# Fitting a helical minibinder to the Nevskia ribonuclease P protein

The binder covered a nonpolar patch of helix and strand, bordered by lysines and arginines, on the protein component of Nevskia ribonuclease P. The 77-residue minibinder met this surface with its first and third helices. None of these designs was made or assayed, so all structures and binding effects are predictions.

Target sequence: MHARAQLQRRVRIRQPAEFKQAFAKGFRITRTPLAAVCRPNNGTDHARLGLAIARKAAPRAVDRNRIKRQIRENFRHNQQRLPAVDLVFYGTPGLHGMNNEQLRATLAEIWLKVIDRCGGYTSYSSDSSAPTSAS

Starting binder: EENLSEAEKRERLELSVAALQDQLDDVLDELGDEEWVDRMFSKLRSIAKENADDPEKASKIVEELHKEIEAYEEAHQ

Here is the predicted structure of the unmutated complex.
């Protein structure tokens, strides 16, 4: 039974090549011990989420699951305001020490940074003329 | 192709491993096949350990394992 698998595959990053592209073309947002890479203009009309929470960042599965759940829930609540970006969350040692209140506050900061840096990559910008690249 | 530094190659491998571990955790939660999932975790640990000196080779093997896990997941939807 898929009790909490609510995010559709369309909004998840699952292919290795897509993770590589986020890292190659994205920028890093760091709020140690939480971090994300953000790739703007992901070729879709919506934001997509990837999770790469390593054991080094959260050694216990219960902590990794808690952290991933918080990120997924917060993403779902904010995805309508996010530009068409690929976001991959990861962490450094000590991530397990962030409680849920700290995670929510940190995620709120990350969403604002994404919107500030990438707000020109919404679906409307896909057919509005860029200054020099006409189609 | 891009020329990655050794540090970048290692970081890319670490991210690939973590993404795959997330997928395995989801498969365990969704399907409950502990024996199959444990075998996949064992394969993943072996790849990281045995190929530490060649992160490009390790990355390719991790990608192949990723596809195997996706196929298992789809076969059991």
């Amino acid at each position: 039974m898929h009790a909490r698998a609510q995010l559709q595959r369309r909004v998840r990053i699952r292919q290795p090549a897509e993770f590589k592209q986020a890292f190659a073309k994205g920028f890093r947002i760091t709020r140690t011990p939480l971090a994300a890479v953000c790739r703007p203009n992901n070729g879709t009309d919506h934001a997509r989420l990837g999770l790469a929470i390593a054991r080094k960042a959260a050694p216990r599965a219960v902590d990794r699951n808690r952290i991933k759940r918080q990120i997924r829930e917060n993403f779902r609540h904010n995805q309508q305001r996010l530009p068409a970006v690929d976001l991959v969350f990861y962490g450094t040692p000590g991530l397990h020490g962030m409680n849920n209140e700290q995670l929510r506050a940190t995620l709120a900061e990350i969403w604002l940074k994404v919107i500030d840096r990438c707000g020109g990559y919404t679906s409307y910008s896909s057919d509005s003329s860029a200054p020099t690249s006409a189609s | 192709e891009e020329n990655l530094s050794e540090a970048e190659k290692r970081e890319r491998l670490e991210l690939s491993v973590a993404a795959l571990q997330d997928q395995l955790d989801d498969v365990l939660d969704e399907l409950g096949d502990e024996e199959w999932v444990d075998r996949m975790f064992s394969k993943l640990r072996s790849i990281a350990k045995e190929n530490a000196d060649d992160p490009e080779k390790a990355s390719k093997i991790v990608e192949e394992l990723h596809k195997e896990i996706e196929a298992y997941e789809e076969a059991h939807q």

Each mutant was built on, and compared with, the best design up to that point, called the baseline. Target residues are labelled as such, and all others belong to the binder.

## Helix 1 and the basic rim

The first mutant combined Glu11→Ile, Glu30→Asp and Arg45→Tyr. In helix 1, Glu11 grazed target Arg28 and Tyr90, while Glu30 had no lasting contact, and neither did Arg45 in helix 2. The call for this trio was that predicted binding went down. The mutant could not be placed reliably on the target, leaving no contacts to explain why.

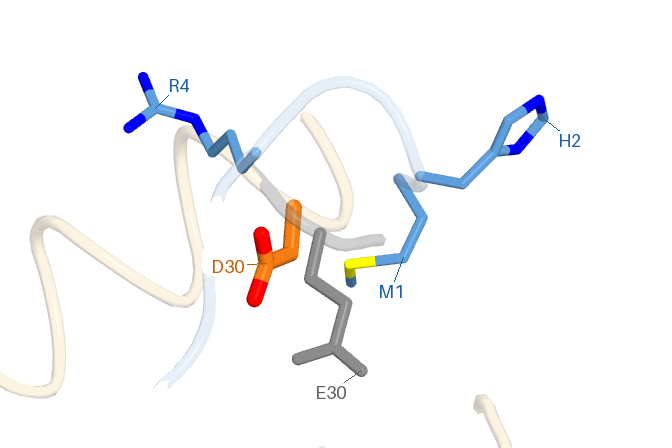
Glu30→Asp is shown with the old side chain in gray, the new one in orange, and target Met1, His2 and Arg4 in blue. In every panel, a dashed line is a polar contact in that particular model; only those that persist from model to model count as bonds in the text.

Asp25→Glu lengthened a helix 1 acid paired with target Lys68, and Glu63→Asp shortened a helix 3 acid resting against target Pro16. For this variant, predicted affinity improved, making it the baseline. Both residues kept their partners, Asp63 added a salt bridge to target Lys20, and Asp26 gained one to target Arg72. Better charge pairing probably helped, though neither mutation was tried alone.

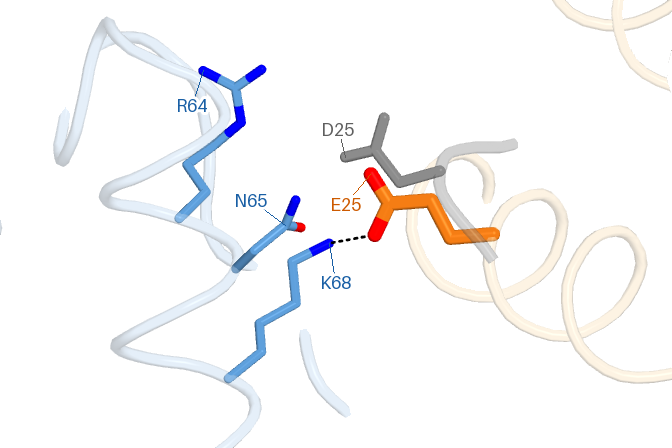
Asp25→Glu is shown beside target Arg64, Asn65 and Lys68.

Next came Ala19→Leu, Asp22→Tyr and Glu70→Asp. Ala19 touched target Phe19, Asp22 lay against target Leu51 and paired with target Lys68 and Arg72, and Glu70 in helix 3 paired with target Arg14. Bearing these substitutions, the binder was predicted to bind less strongly. No dependable arrangement of the complex emerged, so crowding by larger side chains a turn apart was only a guess.

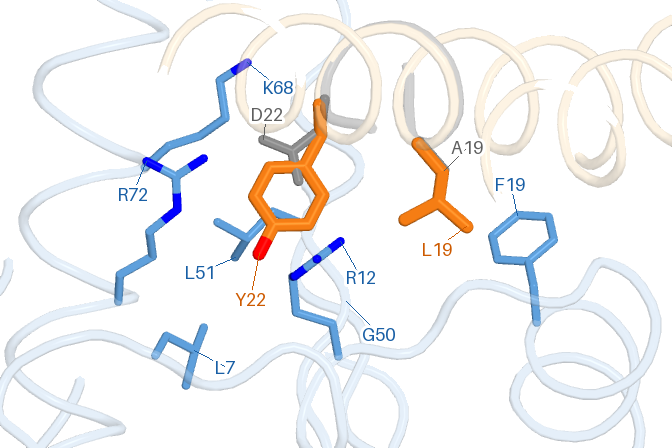
Asp22→Tyr and Ala19→Leu appear with target Phe19, Leu51, Lys68 and Arg72.

Asp22→Asn, on its own, removed the charge that paired with target Lys68 and Arg72 while keeping the side chain's size. The computed strength of binding grew, and the mutation was kept. Asn22 hydrogen-bonded to the backbone of target Ala52 and Ile53, and its own backbone bonded to target Lys68. Nearby, Asp26 traded target Arg12 for target Lys68. An amide can donate hydrogen bonds where a carboxylate cannot, which likely suited this exposed backbone.

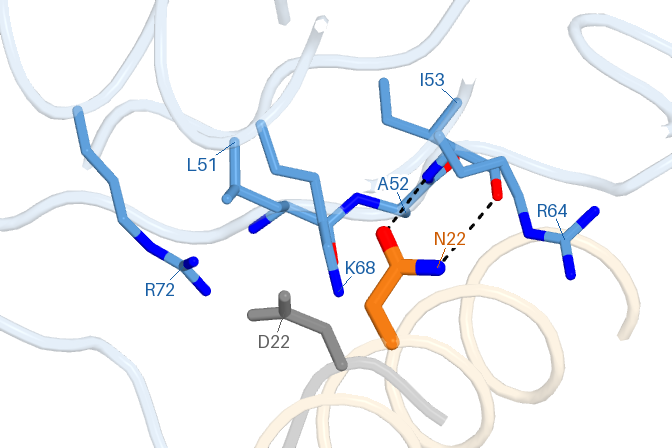
Asp22→Asn is shown among target Leu51, Ala52, Ile53, Lys68 and Arg72.

Gln21→Asn, Asn22→Asp and Glu25→Gly altered the same stretch. Gln21 brushed the target loop around Ala54, Asn22 held that loop's backbone, and Glu25 paired with target Arg64 and Lys68. The modelled complex suggested that these mutations loosened binding relative to the baseline. Asp22 recovered its salt bridges but lost the backbone bonds, and Asn21 and Gly25 made no stable contact. Those losses, along with glycine's poor helix propensity, could account for the decline.

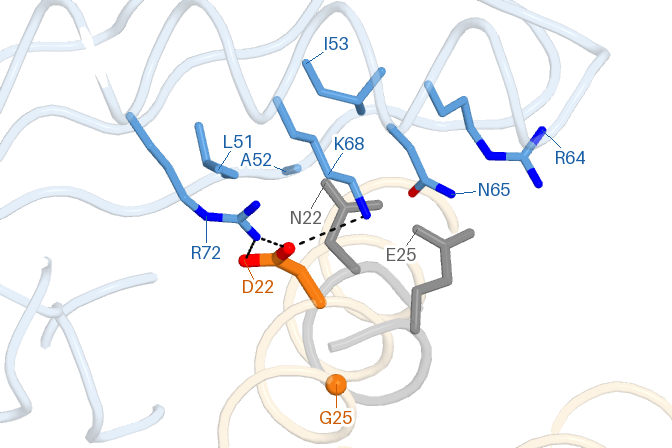
Asn22→Asp and Glu25→Gly appear with target Ala52, Ile53, Arg64, Lys68 and Arg72.

Glu11→Ile and Asp29→Ile made two helix 1 acids nonpolar. Glu11 by now paired with target Arg28, while Asp29 only skimmed target Asn65. Here the prediction was that binding went down. Neither isoleucine found a steady partner, so a salt bridge was apparently given up with no packing in return.

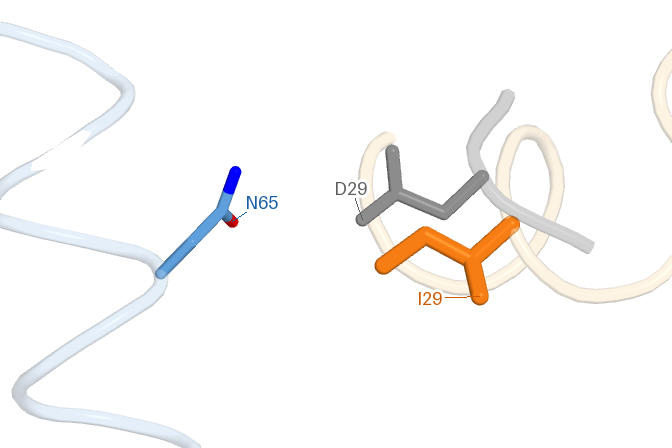
Asp29→Ile is shown near target Asn65.

## Helix 1 and the aromatic patch

Ala19→Ile enlarged the side chain facing target Phe19. For this variant, computed affinity improved, and it became the baseline. Ile19 met the same ring and Ser16 gained a hydrogen bond to target Lys20, although contacts with target Ala24, Arg28 and Tyr90 lapsed elsewhere. Fuller coverage of the ring was a plausible reason.

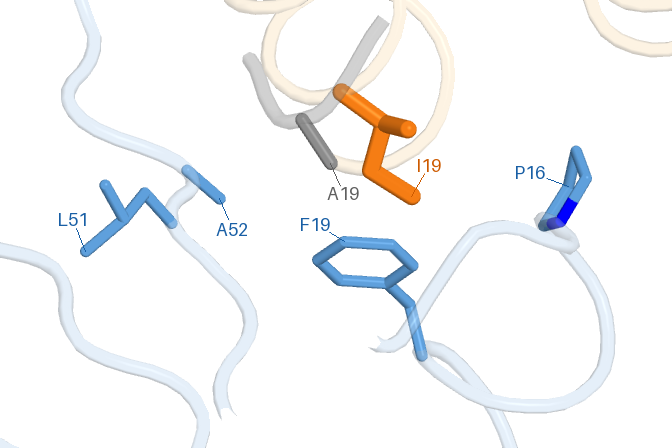
Ala19→Ile appears with target Pro16, Phe19, Leu51 and Ala52.

Leu15→Phe, Ser16→Val and Glu70→Asp followed. Leu15 leaned on target Lys20 and Phe23, Ser16 bonded to that same lysine, and Glu70 paired with target Arg14. With these substitutions, the binder was expected to bind more strongly, and all three were carried forward. Phe15 reached target Phe19, Phe23, Val37, Ala52 and Val88, Val16 lay along target Lys20, and Asp70 kept the salt bridge. The new ring seemed to fill a hydrophobic hollow, but this mutant could not separate the contributions.

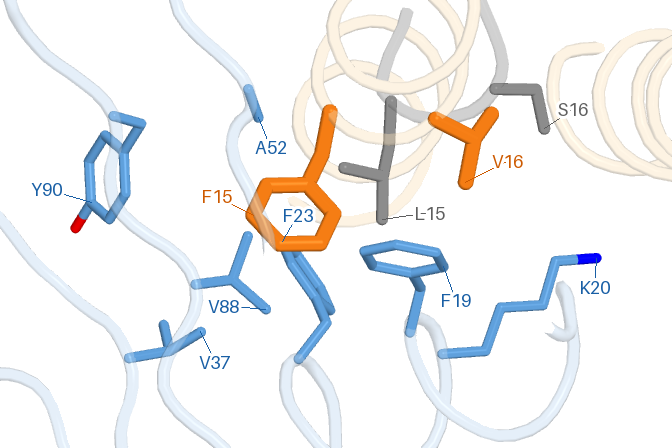
Leu15→Phe and Ser16→Val are shown with target Phe19, Lys20, Phe23, Val37, Ala52 and Val88.

Phe15→Leu then changed only the residue in that hollow. The predicted strength of binding shrank, so Phe15 stayed. Leucine retained just target Phe23, and Glu11 and Arg12 lost their hold on that ring. This isolated the benefit of phenylalanine, which probably came from reaching the target's strand residues as well as its helix.

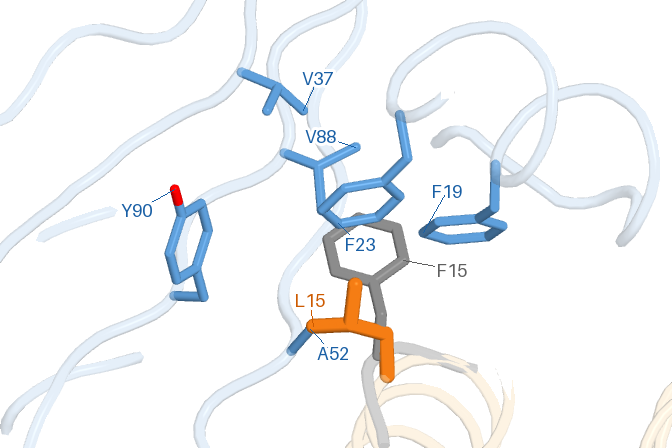
Phe15→Leu is shown among target Phe19, Phe23, Val37, Ala52, Val88 and Tyr90.

Arg12→Met, Ile19→Ala and Val27→Ile came together. Arg12 touched target Phe23, Ile19 touched target Phe19 and Ala52, and Val27 had no regular partner on the target. The modelled complex pointed to tighter binding, giving a new baseline. Met12 rested on target Lys20 and Phe23, Ala19 still met target Phe19, and Ile27 stayed out of contact. Val16 picked up target Pro16, and His66 and Asp70 engaged target Gln15, while Gln21 released target Ile53 and Arg55. Removing a positive charge beside a target lysine may have helped. Alanine was not thereby shown to beat isoleucine, which had won when tried alone.

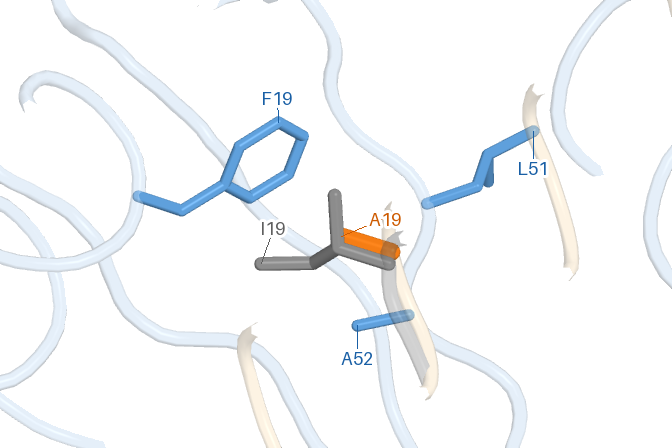
Ile19→Ala appears beside target Phe19, Leu51 and Ala52.

## Where helices 1 and 3 meet the target's N-terminal stretch

Leu20→Ile and Gln21→Glu in helix 1 were joined by Glu74→Asp in helix 3. Leu20 grazed target Pro16, and the others had no persistent contact. The call was that predicted binding went up, so this mutant became the baseline. Ile20, Glu21 and Asp74 only brushed target Pro16, Arg55 and Arg9, respectively. Extra negative charge might have suited the basic surface, but the contacts did not explain the gain.

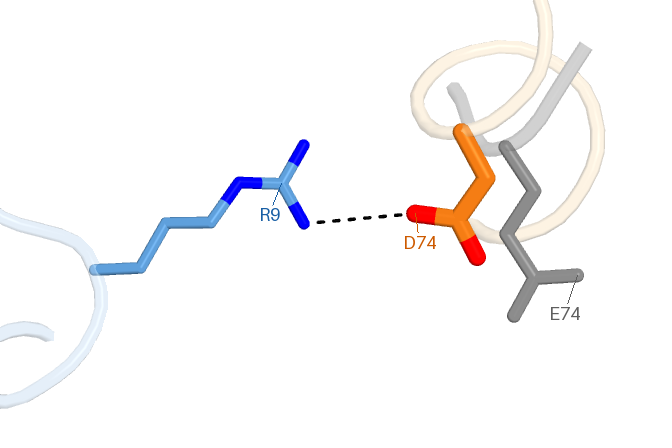
Glu74→Asp is shown near target Arg9.

Ala18→Leu, Phe41→Arg and His66→Phe put a mutation in each helix. Ala18 sat against target Ala52 and Ala54, and Phe41 did not engage the target. His66 touched target Gln15 and Pro16 and hydrogen-bonded to the backbone of target Arg14. For this variant, predicted affinity held about steady, and the baseline stood. Leu18 kept the same partners, Arg41 found none, and Phe66 exchanged the hydrogen bond for packing. Val16 gained target Phe19 while Phe15 lost target Ala52 and Tyr90, so gains and losses may have cancelled.

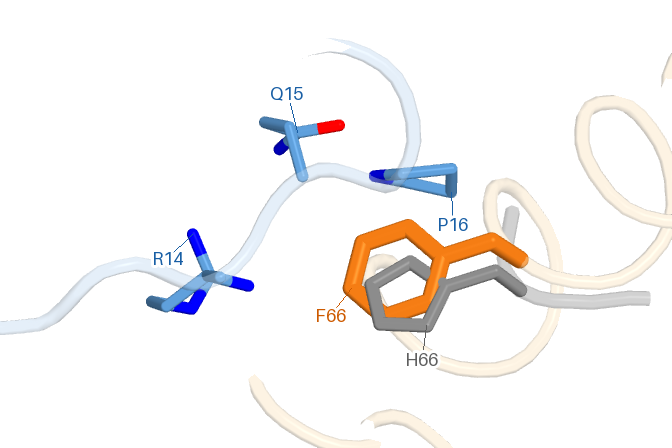
His66→Phe appears with target Arg14, Gln15 and Pro16.

Val16→Trp replaced the small branched residue lying against target Pro16 and Lys20. Carrying tryptophan, the binder was predicted to bind less strongly. Trp16 additionally reached target Phe19, and helix 3 formed new salt bridges. However, Gln23 and His66 lost their hydrogen bonds to the backbone of target Arg14, and His66 left target Gln15. The bulky ring probably nudged the binder away from that segment.

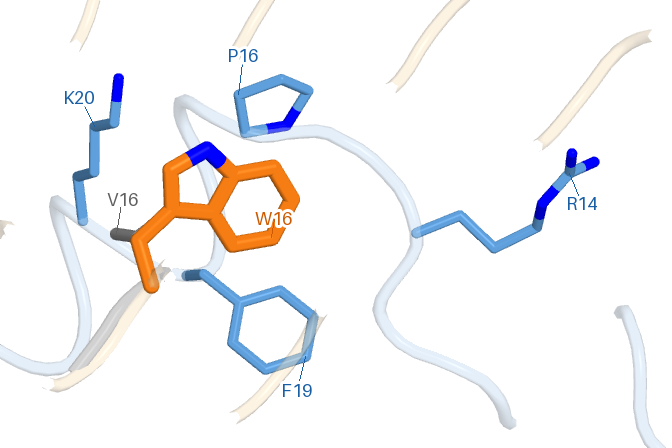
Val16→Trp is shown with target Arg14, Pro16, Phe19 and Lys20.

Gln77→Glu added an acid at the binder's C-terminus, where glutamine had lightly touched target Arg9. The computed strength of binding stayed much the same, and the mutation was not kept. Glu77 made no lasting contact, perhaps because the chain end was too mobile.

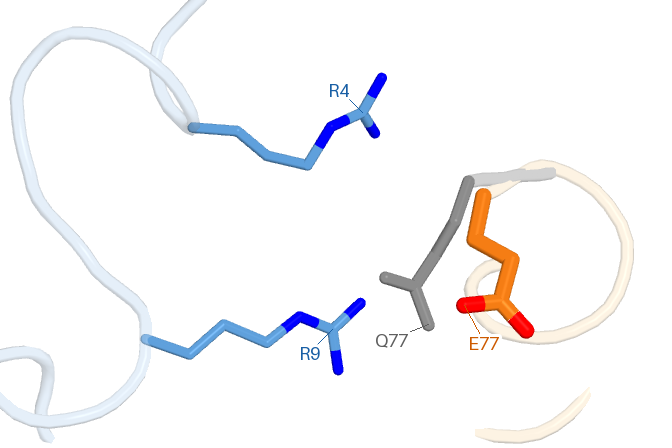
Gln77→Glu appears near target Arg4 and Arg9.

Ser59→Asp changed a helix 3 residue that hydrogen-bonded to target Lys20. The modelled complex suggested essentially unchanged binding, so serine remained. Asp59 lay against the lysine and formed a salt bridge with it. Since Asp63 already paired with that charge, another acid may have had little to add.

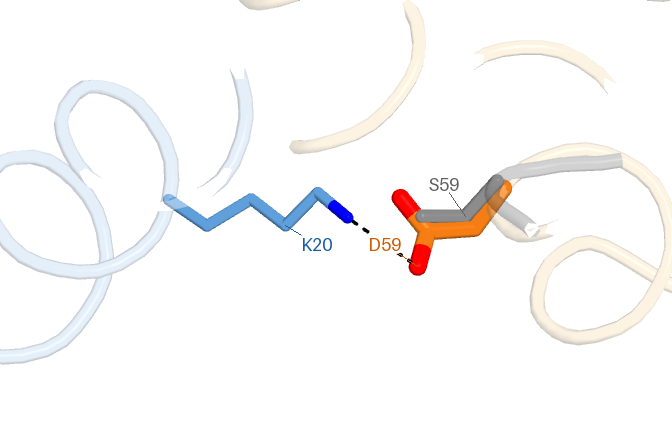
Ser59→Asp is shown beside target Lys20.

## The flanks of helix 1

Ala18→Asp, Glu21→Lys and Glu30→Gln redistributed charge along the helix. Ala18 contacted target Ala52 and Ala54, while Glu21 and Glu30 skimmed target Arg55 and Gln6, respectively. The call was that predicted binding stayed roughly flat, leaving the baseline in place. Asp18 kept alanine's partners, Lys21 and Gln30 had no steady ones, and Glu14 lost its salt bridge to target Lys56. These positions seemed tolerant, although opposing effects could have been hidden.

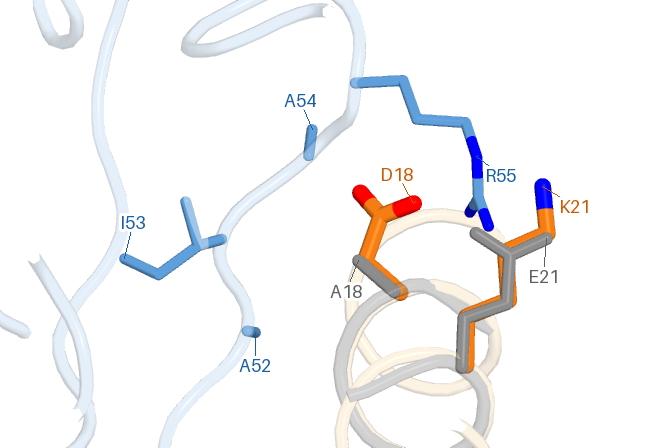
Ala18→Asp and Glu21→Lys appear with target Ala52, Ile53, Ala54 and Arg55.

Val16→Asp put a charge where valine rested on target Pro16 and Lys20. For this variant, predicted affinity declined sharply. Asp16 formed a salt bridge with the lysine but lost the proline. Ala19 also lost target Ala52, and the hydrogen bonds from Gln23 to target Arg14 and from Asp70 to target Gln15 disappeared. Partly burying a carboxylate likely cost more than new salt bridges, here and elsewhere, could repay.

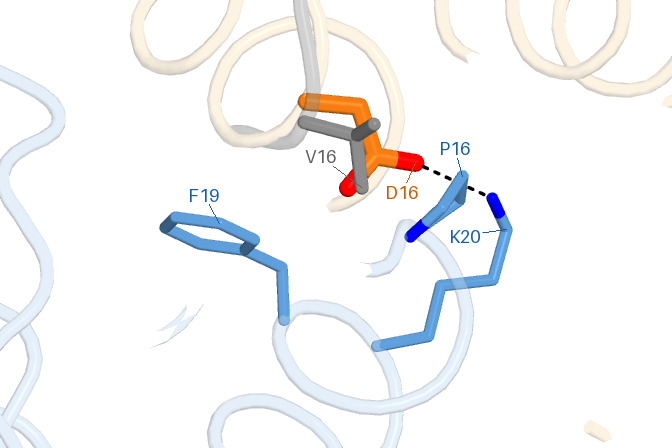
Val16→Asp is shown with target Pro16, Phe19 and Lys20.

## The interface as a whole

The best design was the baseline established by Leu20→Ile, Gln21→Glu and Glu74→Asp. It also carried Met12, Phe15, Val16, Asn22, Glu25, Ile27, Asp63 and Asp70 from earlier mutants. It was predicted to bind far better than the starting binder, with a confidently modelled interface.

Final binder: EENLSEAEKREMLEFVVAAIENQLEDILDELGDEEWVDRMFSKLRSIAKENADDPEKASKIVDELHKEIDAYEDAHQ

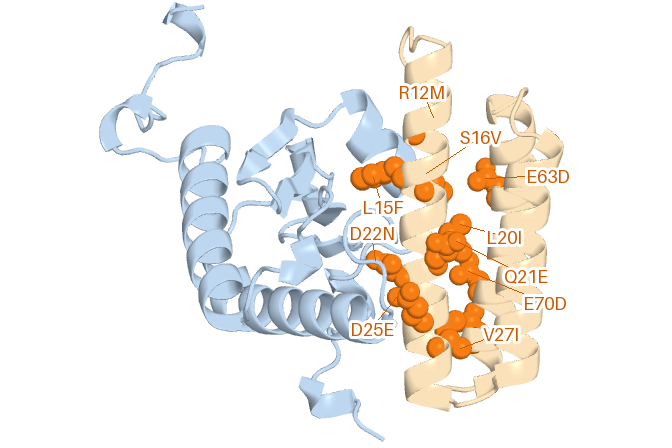
The whole final complex shows the target in pale blue, the binder in pale orange, and side chains that differ from the start as orange spheres.

The predictions favored a nonpolar center on helix 1. The clearest preferences were phenylalanine at position 15, in the hollow beside target Phe19 and Phe23, and a compact, uncharged residue such as valine at 16. Met12 and a nonpolar residue at 19 completed the patch, though methionine was never tried alone. At 22, they favored asparagine bonded to the target backbone over aspartate, despite the basic surroundings.

Around that center, the favored design used acids: Glu25 and Asp26 faced target Arg64, Lys68 and Arg72, Asp63 faced target Lys20, and Asp70 and Glu73 faced target Arg14, whose backbone was held by Gln23 and His66. Further acids at 59 or 77 brought no predicted gain. The predictions argued against leucine at 15, against tryptophan and especially aspartate at 16, and, less certainly because the mutations came in groups, against removing the acids at 11 and 25.